Client: The target is guanylate kinase from bacteria: MMPKGRLFIVSGPSGVGKSTLINRFLGEDDRSTFSISCTTRPKRPHEIEGKDYHFIDNDQFRDLVGWDHFLEWEEVHGYFYGTPAHEILHNLERGVDVVLDIDVKGALTIRQKCPRAYLIFIEPPSVDDLIRRLSLRGEQEIAKRMQRVREEMSKKDLFDCAIINDTLRSAYETFKSVISEARRQEHGKNNC
The starting antibody, heavy-chain then light-chain variable domain: VH: EVKLEESGGGLVQPGGSMKLSCAASGFTFSKQYMDWVRQSPEKGLEWVAEITAPMFDYATNYAESVKGRFTISRDDSRSVVYLQMNNLKPEDTGIYYCTGAGMRYWGQGTTLTVSS VL: DIVLTQSPASLAVSLGQRATISCRASESLEGIFGSSLNWFQQKAGQPPKFLIYAASNLGSGVPARFSGSGSGTDFSLIIHPVEEDDTAVYFCQQYKSSPRTFGGGTKLEIK

Computed backbone of the complex, before any changes:
């Protein structure tokens, strides 16, 4: 029997460079694919249906939630986003690895359904510099933003590994190495 | 790990009332729709009611045969779903199952008998 | 309401052979993300057990000897090879539209 693919979940604070690492990896690696999310947000002019997102309406999204067709879903700024289970499970069954770019809460939710998932946290080189910069602005919105960053950073030890994105080159080499090592590990767990 | 446990069934006279409860564990209750499905020899499996997640304002839907008589509700702090059944009829007799997550999870069922 | 008609009503199959159970819908079950059809197994004295969603996708922990196929209005559940533990009633169920409806069931017995 052919070994199943593995689900790689990438999370980290906004602006940490997750998308850059993922896009480079997908452009160079031939054993993996990206999970395309569903959203109720209107498509932007530069976006492509079925590549950037599956753009669906509210009723369609609610139906998919009711049928448990999402591994995870959330509301962000008045629009819904969801990770479709079918495409992921299909690729995993045929031996293709799947890369997800989702927030920390979504990653931990999927871990509960998919114990075989490998969770990678991308962190900035200095949290102190981010805190210092925002504190110099002195705004109330900054406190909420830093609370979110602190909350996300507090969860990194729940991930299978953490990667500091100091330089793209060094972070990318670490990213590739982590995935290669995870691919060599024997899977004793079942779901996903 | 996922567990659904129904309770509250029993014998009741026509025109009577009964409230079923379903305790849920092992999944994120607030992210799932919950349903009641009943089973009888005469009608087989029959969907009864649905309640959506809190983010969709707990919207409800009912089978036409129970609309106006049955009320589905949920208490997310206790992870419990309820079915209040009023003006019960003999044709409501059956095994009532609590289901969740697109009917992926089922309880053992609780039996309702409506008879004189 | 979408009517689901299962055939046969009952089926006897020798151990190790193939069982095929049909489900026909009164209208198409196709949606944006595939066919809106589930299959369930119910053993005597037990609640239904989820087997297949979206016509062909196996539920968690369901053995690979179960498979589903079909689209539109015609669907099949296939069990191969049949084992003694497969004695049960099998139901299809649509979730394309409200109210959700079930087929009448197909009883599978092992000869």
No binder discussed here has been made or tested; structures and binding effects alike are predicted. Residues are numbered sequentially along each chain, and the incumbent is the best design so far. What does heavy-chain K31R do?

Consultant: K31 sits in CDR-H1, where its side chain hydrogen-bonds to the backbone of the target's W73 and rests against that residue. The mutant is predicted to weaken binding, so the incumbent stays. R31 keeps both contacts, while heavy-chain A101 loses its touch on the target's D68. Both side chains are positively charged, and the contacts at 31 don't explain the drop.

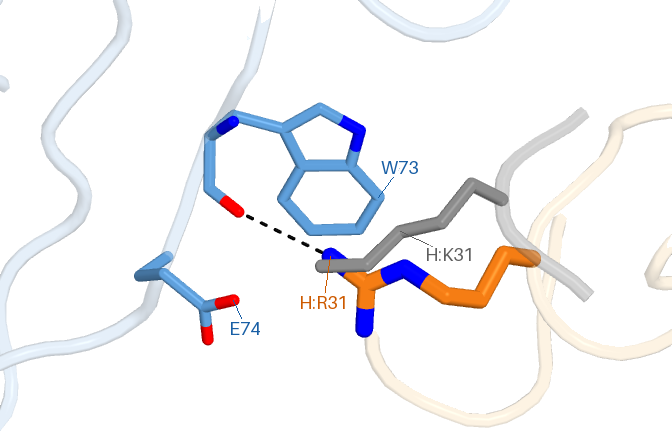
Heavy-chain K31R beside the target's W73 and E74, with the old side chain in gray, the new one in orange and the target's residues in blue. These views use one predicted model apiece and draw its polar contacts as dashes; the text counts only contacts that most of the models share.

Client: Next, three changes together: heavy-chain F56D, light-chain Y53D and light-chain Y95S.

Consultant: F56, in CDR-H2, lies against the target's R62, V65, W73 and F80. Y53, a light-chain framework residue, only grazes H69, H86 and L89. Y95, in CDR-L3, hydrogen-bonds to W67 through its own backbone, touches W67 and H69, and has a further hydrogen bond to H69. Binding is predicted to weaken greatly, and the incumbent stands. The mutant has no reliable predicted placement, so its new contacts can't be read. A charged aspartate probably suits the largely nonpolar surroundings of 56 poorly, but the three changes can't be separated.

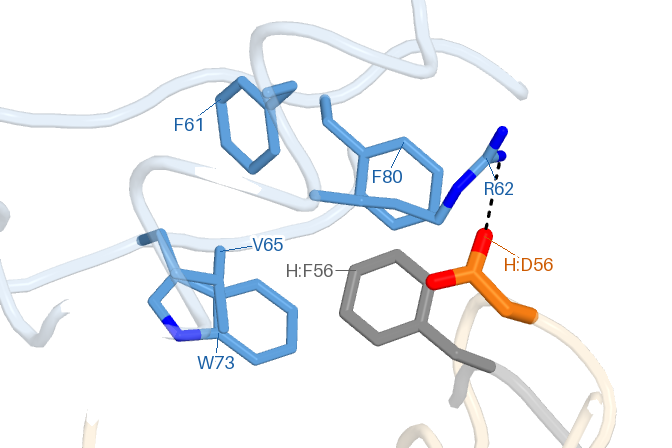
Heavy-chain F56D beside the target's F61, R62, V65, W73 and F80.

Client: And heavy-chain K31Y, F56M and A101N in one mutant?

Consultant: K31 and F56 have the contacts already described; A101, in CDR-H3, touches the target's D68. This mutant, too, is predicted to bind far more weakly, and nothing is carried forward. Its position on the target is uncertain, so no replacement contacts can be trusted. Tyrosine lacks lysine's positive charge and methionine lacks phenylalanine's ring, either of which may matter; the trial doesn't say which change does the harm.

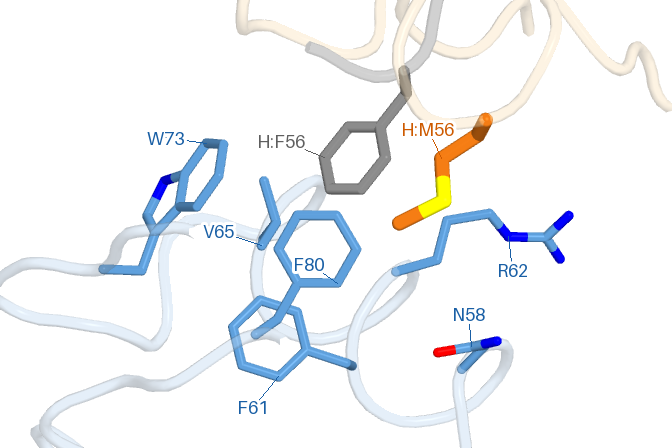
Heavy-chain F56M beside the target's N58, F61, R62, V65, W73 and F80.

Client: What about light-chain Y95M alone?

Consultant: Here Y95 gives up its ring and its hydrogen bond to the target's H69. Predicted binding is about the same, and the incumbent is kept. M95 retains the backbone hydrogen bond to W67 and still touches that residue, while heavy-chain A53 gains contact with W73. Perhaps what is kept at W67 offsets what is lost at H69.

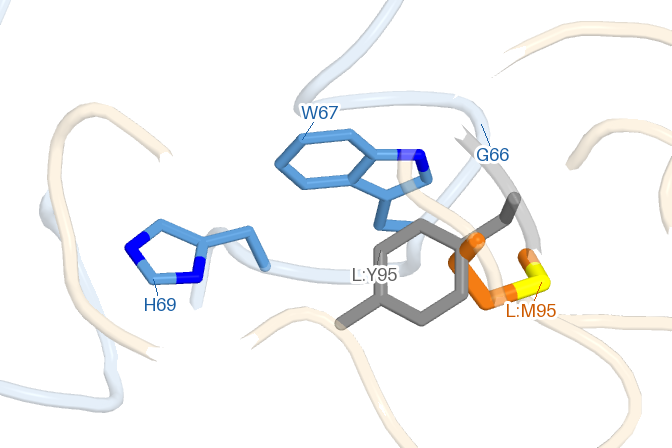
Light-chain Y95M beside the target's G66, W67 and H69.

Client: Try heavy-chain G102M and R104Y with light-chain I32L.

Consultant: In CDR-H3, G102 pairs backbone to backbone with the target's G66. R104 forms a salt bridge with D68, and its side chain hydrogen-bonds to the backbone of W67. I32, in CDR-L1, has only a marginal contact with Q60. The combination is predicted to weaken binding greatly, leaving the incumbent in place. No dependable placement emerges for the mutant. Tyrosine can't replace arginine's positive charge opposite D68, a plausible contributor, though the blame can't be divided among the three.

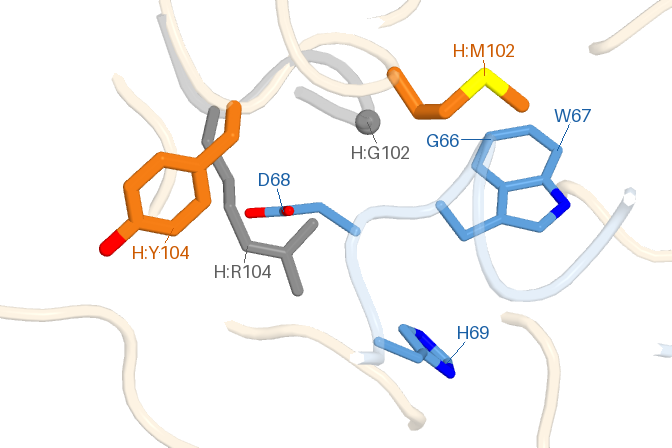
Heavy-chain G102M and R104Y, laid onto the earlier design's pose, beside the target's G66, W67, D68 and H69.

Client: Now heavy-chain A101W with light-chain Y53T.

Consultant: A101 touches the target's D68, and Y53 has its slight contacts with H69, H86 and L89. The mutant is predicted to be a much weaker binder, so neither change is adopted. W101 does gain a hydrogen bond to D68, and heavy-chain M103 now meets W67. But T53 has no lasting contact, K31 loses its hydrogen bond to W73, F56 loses its contact with W73, and R104 loses its hydrogen bond to W67. The large tryptophan may disturb its neighbors, but Y53T is there too.

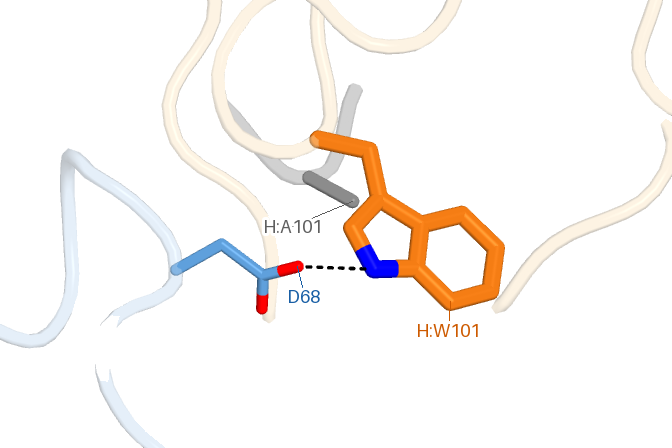
Heavy-chain A101W beside the target's D68.

Client: Heavy-chain G102N, light-chain Y53L and light-chain N57R?

Consultant: G102 has its backbone pairing with the target's G66, Y53 its light contacts, and N57, in CDR-L2, a hydrogen bond to H86. Predicted binding falls sharply, and the incumbent remains. The model doesn't settle on a placement for this mutant. Any side chain at 102 adds bulk where glycine has none, which may be costly, but the other two changes could share the effect.

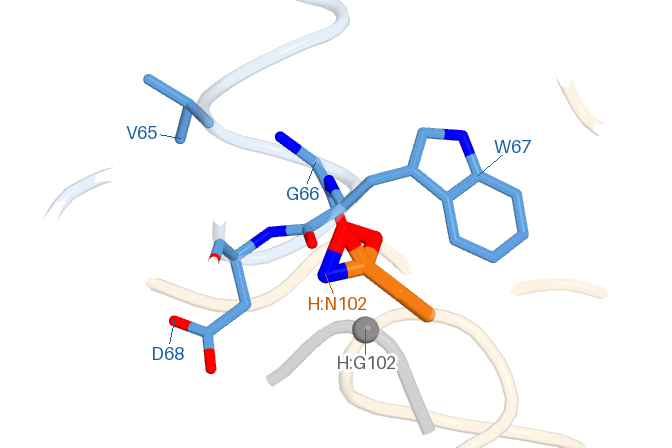
Heavy-chain G102N beside the target's V65, G66, W67 and D68.

Client: Another trio: heavy-chain G102R, light-chain F33L and light-chain S60Y.

Consultant: G102 pairs with the target's G66 as before. F33, in CDR-L1, sits against C38, H54 and L64, while S60, in CDR-L2, has no stable contact. A large loss of binding is predicted, and none of the three is kept. The modelled placement is again too uncertain to give new contacts. Arginine's size at 102 and the missing ring at 33 are both possible causes, and this trial can't rank them.

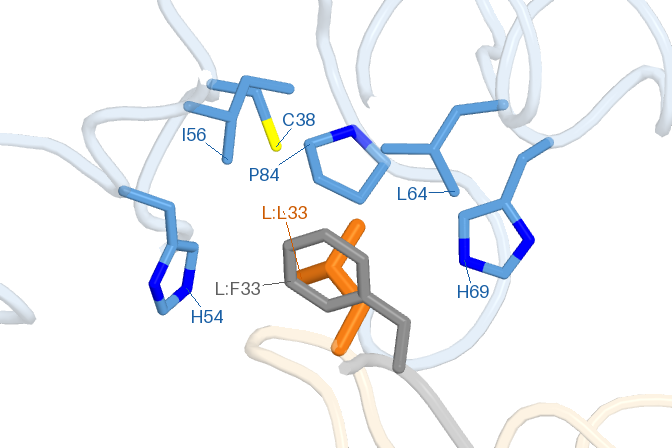
Light-chain F33L beside the target's C38, H54, I56, L64, H69 and P84.

Client: Heavy-chain K31V together with F56L?

Consultant: K31 is the residue bonded to the backbone of the target's W73, and F56 spans R62, V65, W73 and F80. The pair is predicted to weaken binding greatly, so the incumbent holds. The mutant's contacts can't be read with confidence. Valine has neither lysine's charge nor its ability to hydrogen-bond through the side chain, a likely cost, but F56L is not excluded as a cause.

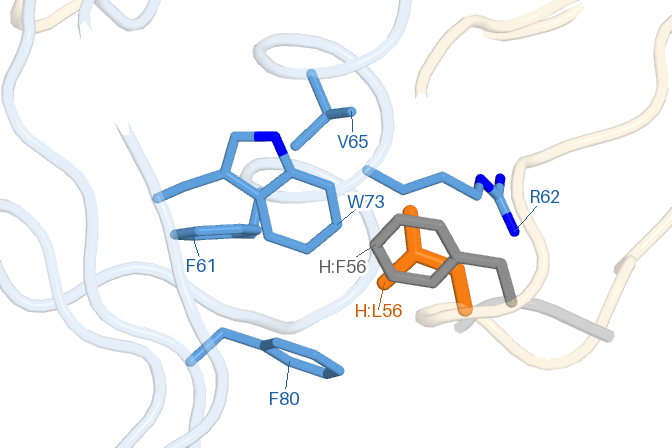
Heavy-chain F56L beside the target's F61, R62, V65, W73 and F80.

Client: Light-chain F33K on its own?

Consultant: F33 sits against the target's C38, H54 and L64. This single change is predicted to weaken binding greatly, and it is dropped. K33 has no trustworthy modelled position. The likely reason is polarity: a charged lysine replaces a nonpolar ring beside residues such as L64.

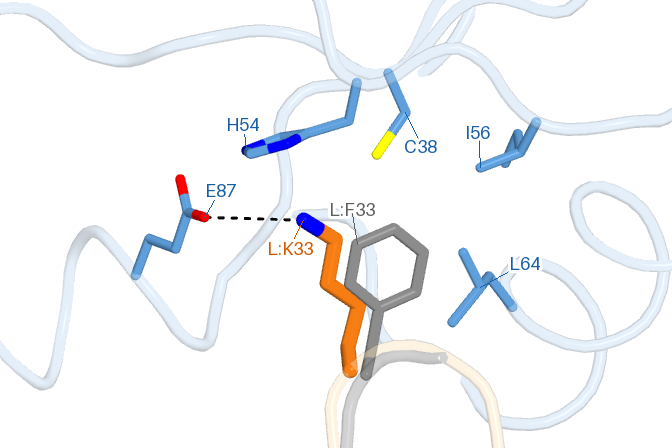
Light-chain F33K beside the target's C38, H54, I56, L64 and E87.

Client: And heavy-chain K31V without its former partner?

Consultant: The change removes the side-chain hydrogen bond to the backbone of the target's W73. Alone, it is still predicted to weaken binding greatly, and K31 stays. V31's own contacts remain unresolved. Losing the polar, charged end of lysine is the probable cause, so K31V could account for much of the earlier pair's loss, without clearing F56L.

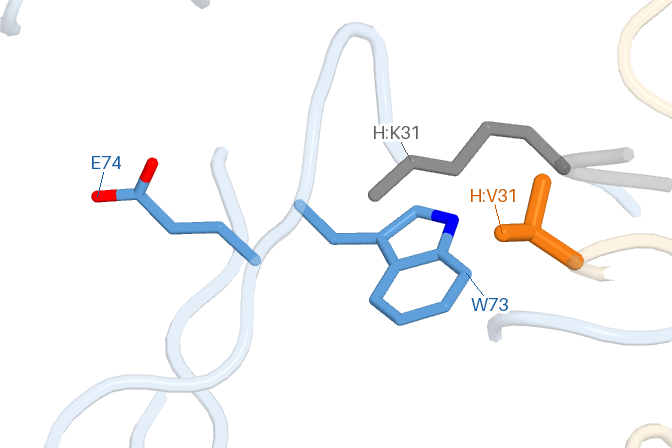
Heavy-chain K31V beside the target's W73 and E74.

Client: Heavy-chain M55A?

Consultant: M55, in CDR-H2, touches the target's W73, E75 and F80. The mutant is predicted to strengthen binding and becomes the incumbent, so A55 is carried forward. A55 still meets W73 and F80 but no longer E75. The smaller side chain may fit better here, although the contact list alone doesn't show why.

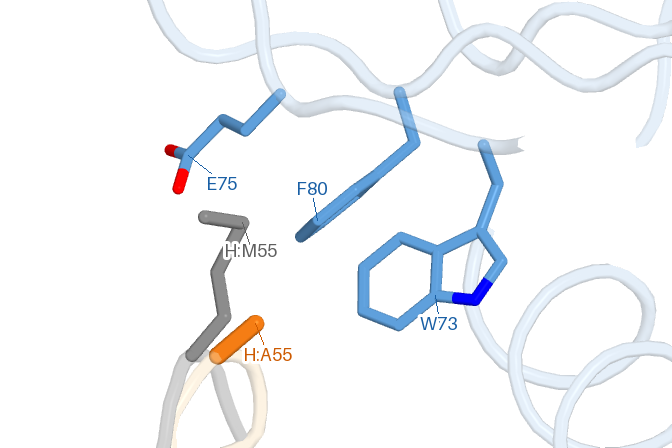
Heavy-chain M55A beside the target's W73, E75 and F80.

Client: From there, heavy-chain A55P, F56W and A59I?

Consultant: A55 touches the target's W73 and F80; F56 now reaches F61 as well as R62, V65, W73 and F80; A59, also in CDR-H2, has no steady contact. The triple mutant is predicted to bind much more weakly, and A55 is retained. No clear placement is predicted. Proline stiffens the backbone and tryptophan is bulkier than phenylalanine, so either may upset the loop, but the changes aren't separated.

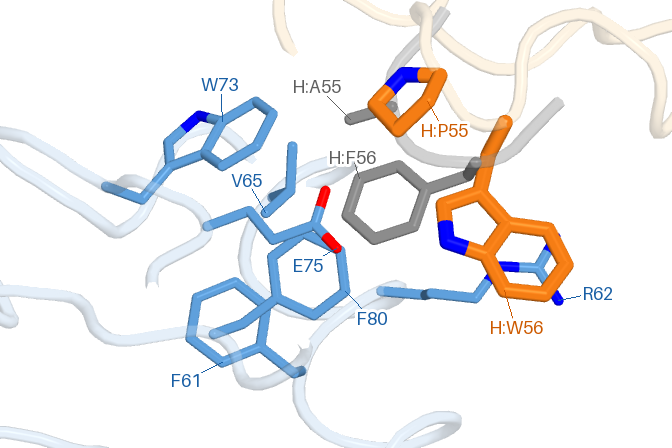
Heavy-chain F56W and A55P, laid onto the earlier design's pose, beside the target's F61, R62, V65, W73, E75 and F80.

Client: Light-chain F33L by itself, on this incumbent?

Consultant: F33 now touches the target's C38 and L64. The mutant is predicted to weaken binding, though less drastically than F33K did on the earlier incumbent, and F33 is kept. L33 holds on to L64 and gains P84, but loses C38. Leucine is nonpolar too, so the missing aromatic ring is the likelier cost.

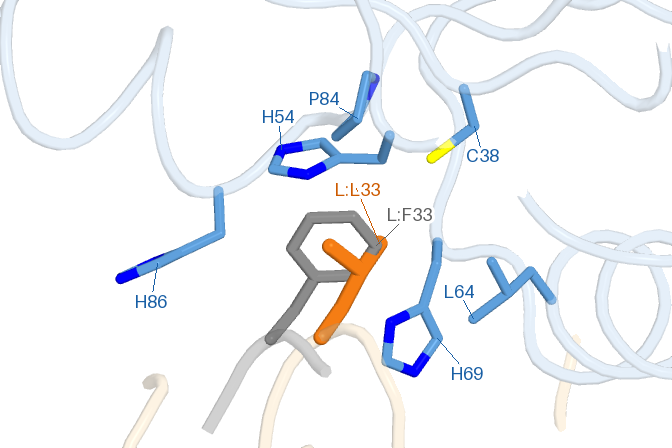
Light-chain F33L beside the target's C38, H54, L64, H69, P84 and H86.

Client: Heavy-chain Y33F with light-chain N57L?

Consultant: Y33, in CDR-H1, hydrogen-bonds through its side chain to the backbone of the target's R62 and touches V65 and G66. N57 hydrogen-bonds to H86. Together the changes are predicted to strengthen binding, and both enter the new incumbent. F33 of the heavy chain touches R62, V65 and G66, while L57 rests against H86. Nonpolar contact may repay the two lost hydrogen bonds, but neither change can claim the gain alone.

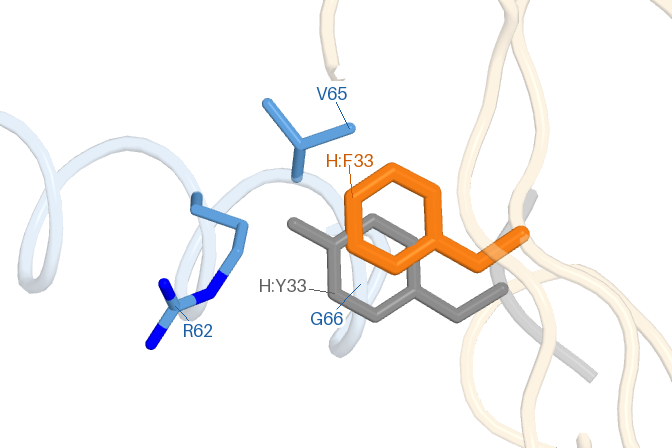
Heavy-chain Y33F beside the target's R62, V65 and G66.

Client: Heavy-chain R104K, light-chain S36V and light-chain Y95M?

Consultant: R104 has its salt bridge with the target's D68 and hydrogen bonds to the backbones of W67 and D68. S36, in CDR-L1, just meets W67; Y95 bonds to W67 and H69. This mutant is predicted to strengthen binding, and all three changes are carried forward. K104 keeps the salt bridge and the D68 backbone bond but loses the one to W67. V36 now contacts W67 and H69, M95 keeps its backbone bond to W67, and A101 loses D68. Valine's nonpolar contact may help, but the gain belongs to the trio.

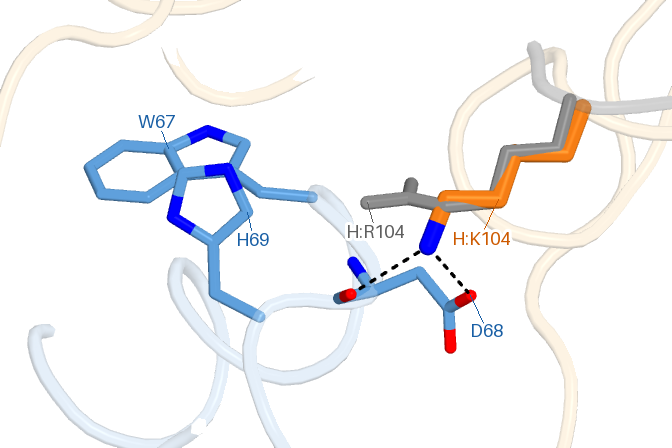
Heavy-chain R104K beside the target's W67, D68 and H69.

Client: Heavy-chain K31G with F56L?

Consultant: K31 still holds the target's W73, and F56 still covers R62, V65, W73 and F80. The mutant is predicted to weaken binding, and the incumbent stands. G31 bonds to W73 through its own backbone, and L56 reaches only F80. A53 gains W73, but A55 loses F80 and V36 loses H69. Less side-chain contact is a reasonable explanation, shared between the two changes.

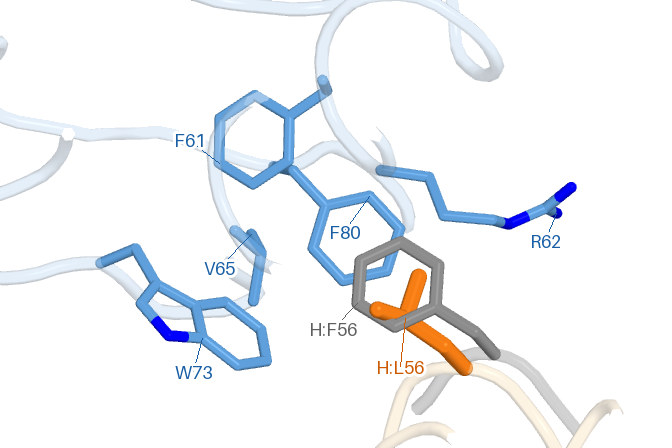
Heavy-chain F56L beside the target's F61, R62, V65, W73 and F80.

Client: Which design ends up best overall?

Consultant: The incumbent from the R104K, S36V and Y95M trial. It carries heavy-chain Y33F, M55A and R104K and light-chain S36V, N57L and Y95M, and is predicted to bind far more strongly than the start.
Final design, heavy chain then light chain: VH: EVKLEESGGGLVQPGGSMKLSCAASGFTFSKQFMDWVRQSPEKGLEWVAEITAPAFDYATNYAESVKGRFTISRDDSRSVVYLQMNNLKPEDTGIYYCTGAGMKYWGQGTTLTVSS VL: DIVLTQSPASLAVSLGQRATISCRASESLEGIFGSVLNWFQQKAGQPPKFLIYAASLLGSGVPARFSGSGSGTDFSLIIHPVEEDDTAVYFCQQMKSSPRTFGGGTKLEIK

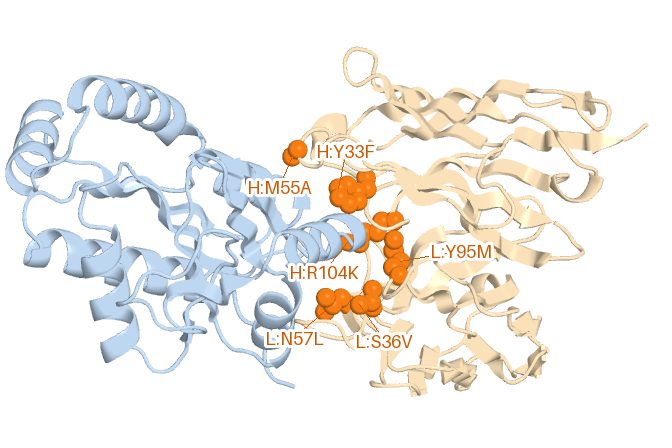
The whole final complex, with the target in pale blue, the binder in pale orange and the side chains that differ from the start as orange spheres.

Client: So what does this target want from a binder?

Consultant: On the heavy chain, the predictions favor lysine at 31, facing W73: arginine alone is predicted to be weaker and valine alone far weaker. They favor a small alanine at 55 over methionine, and a positive charge at 104 opposite D68, with lysine or arginine both workable. Phenylalanine at 56, glycine at 102 and alanine at 101 look worth keeping, but every replacement there came with other changes, so that advice is tentative. Phenylalanine at 33 is favored only as part of a pair.

On the light chain, 33 wants an aromatic, nonpolar side chain: leucine alone is predicted to cost binding, and lysine alone costs far more. Leucine at 57 and valine at 36 add nonpolar contact near H86 and W67, again within winning combinations. Position 95 tolerates methionine, which keeps the backbone bond to W67. Above all, avoid putting charge at light-chain 33 or removing it from heavy-chain 31; be wary, too, of bulk at heavy-chain 101 and 102.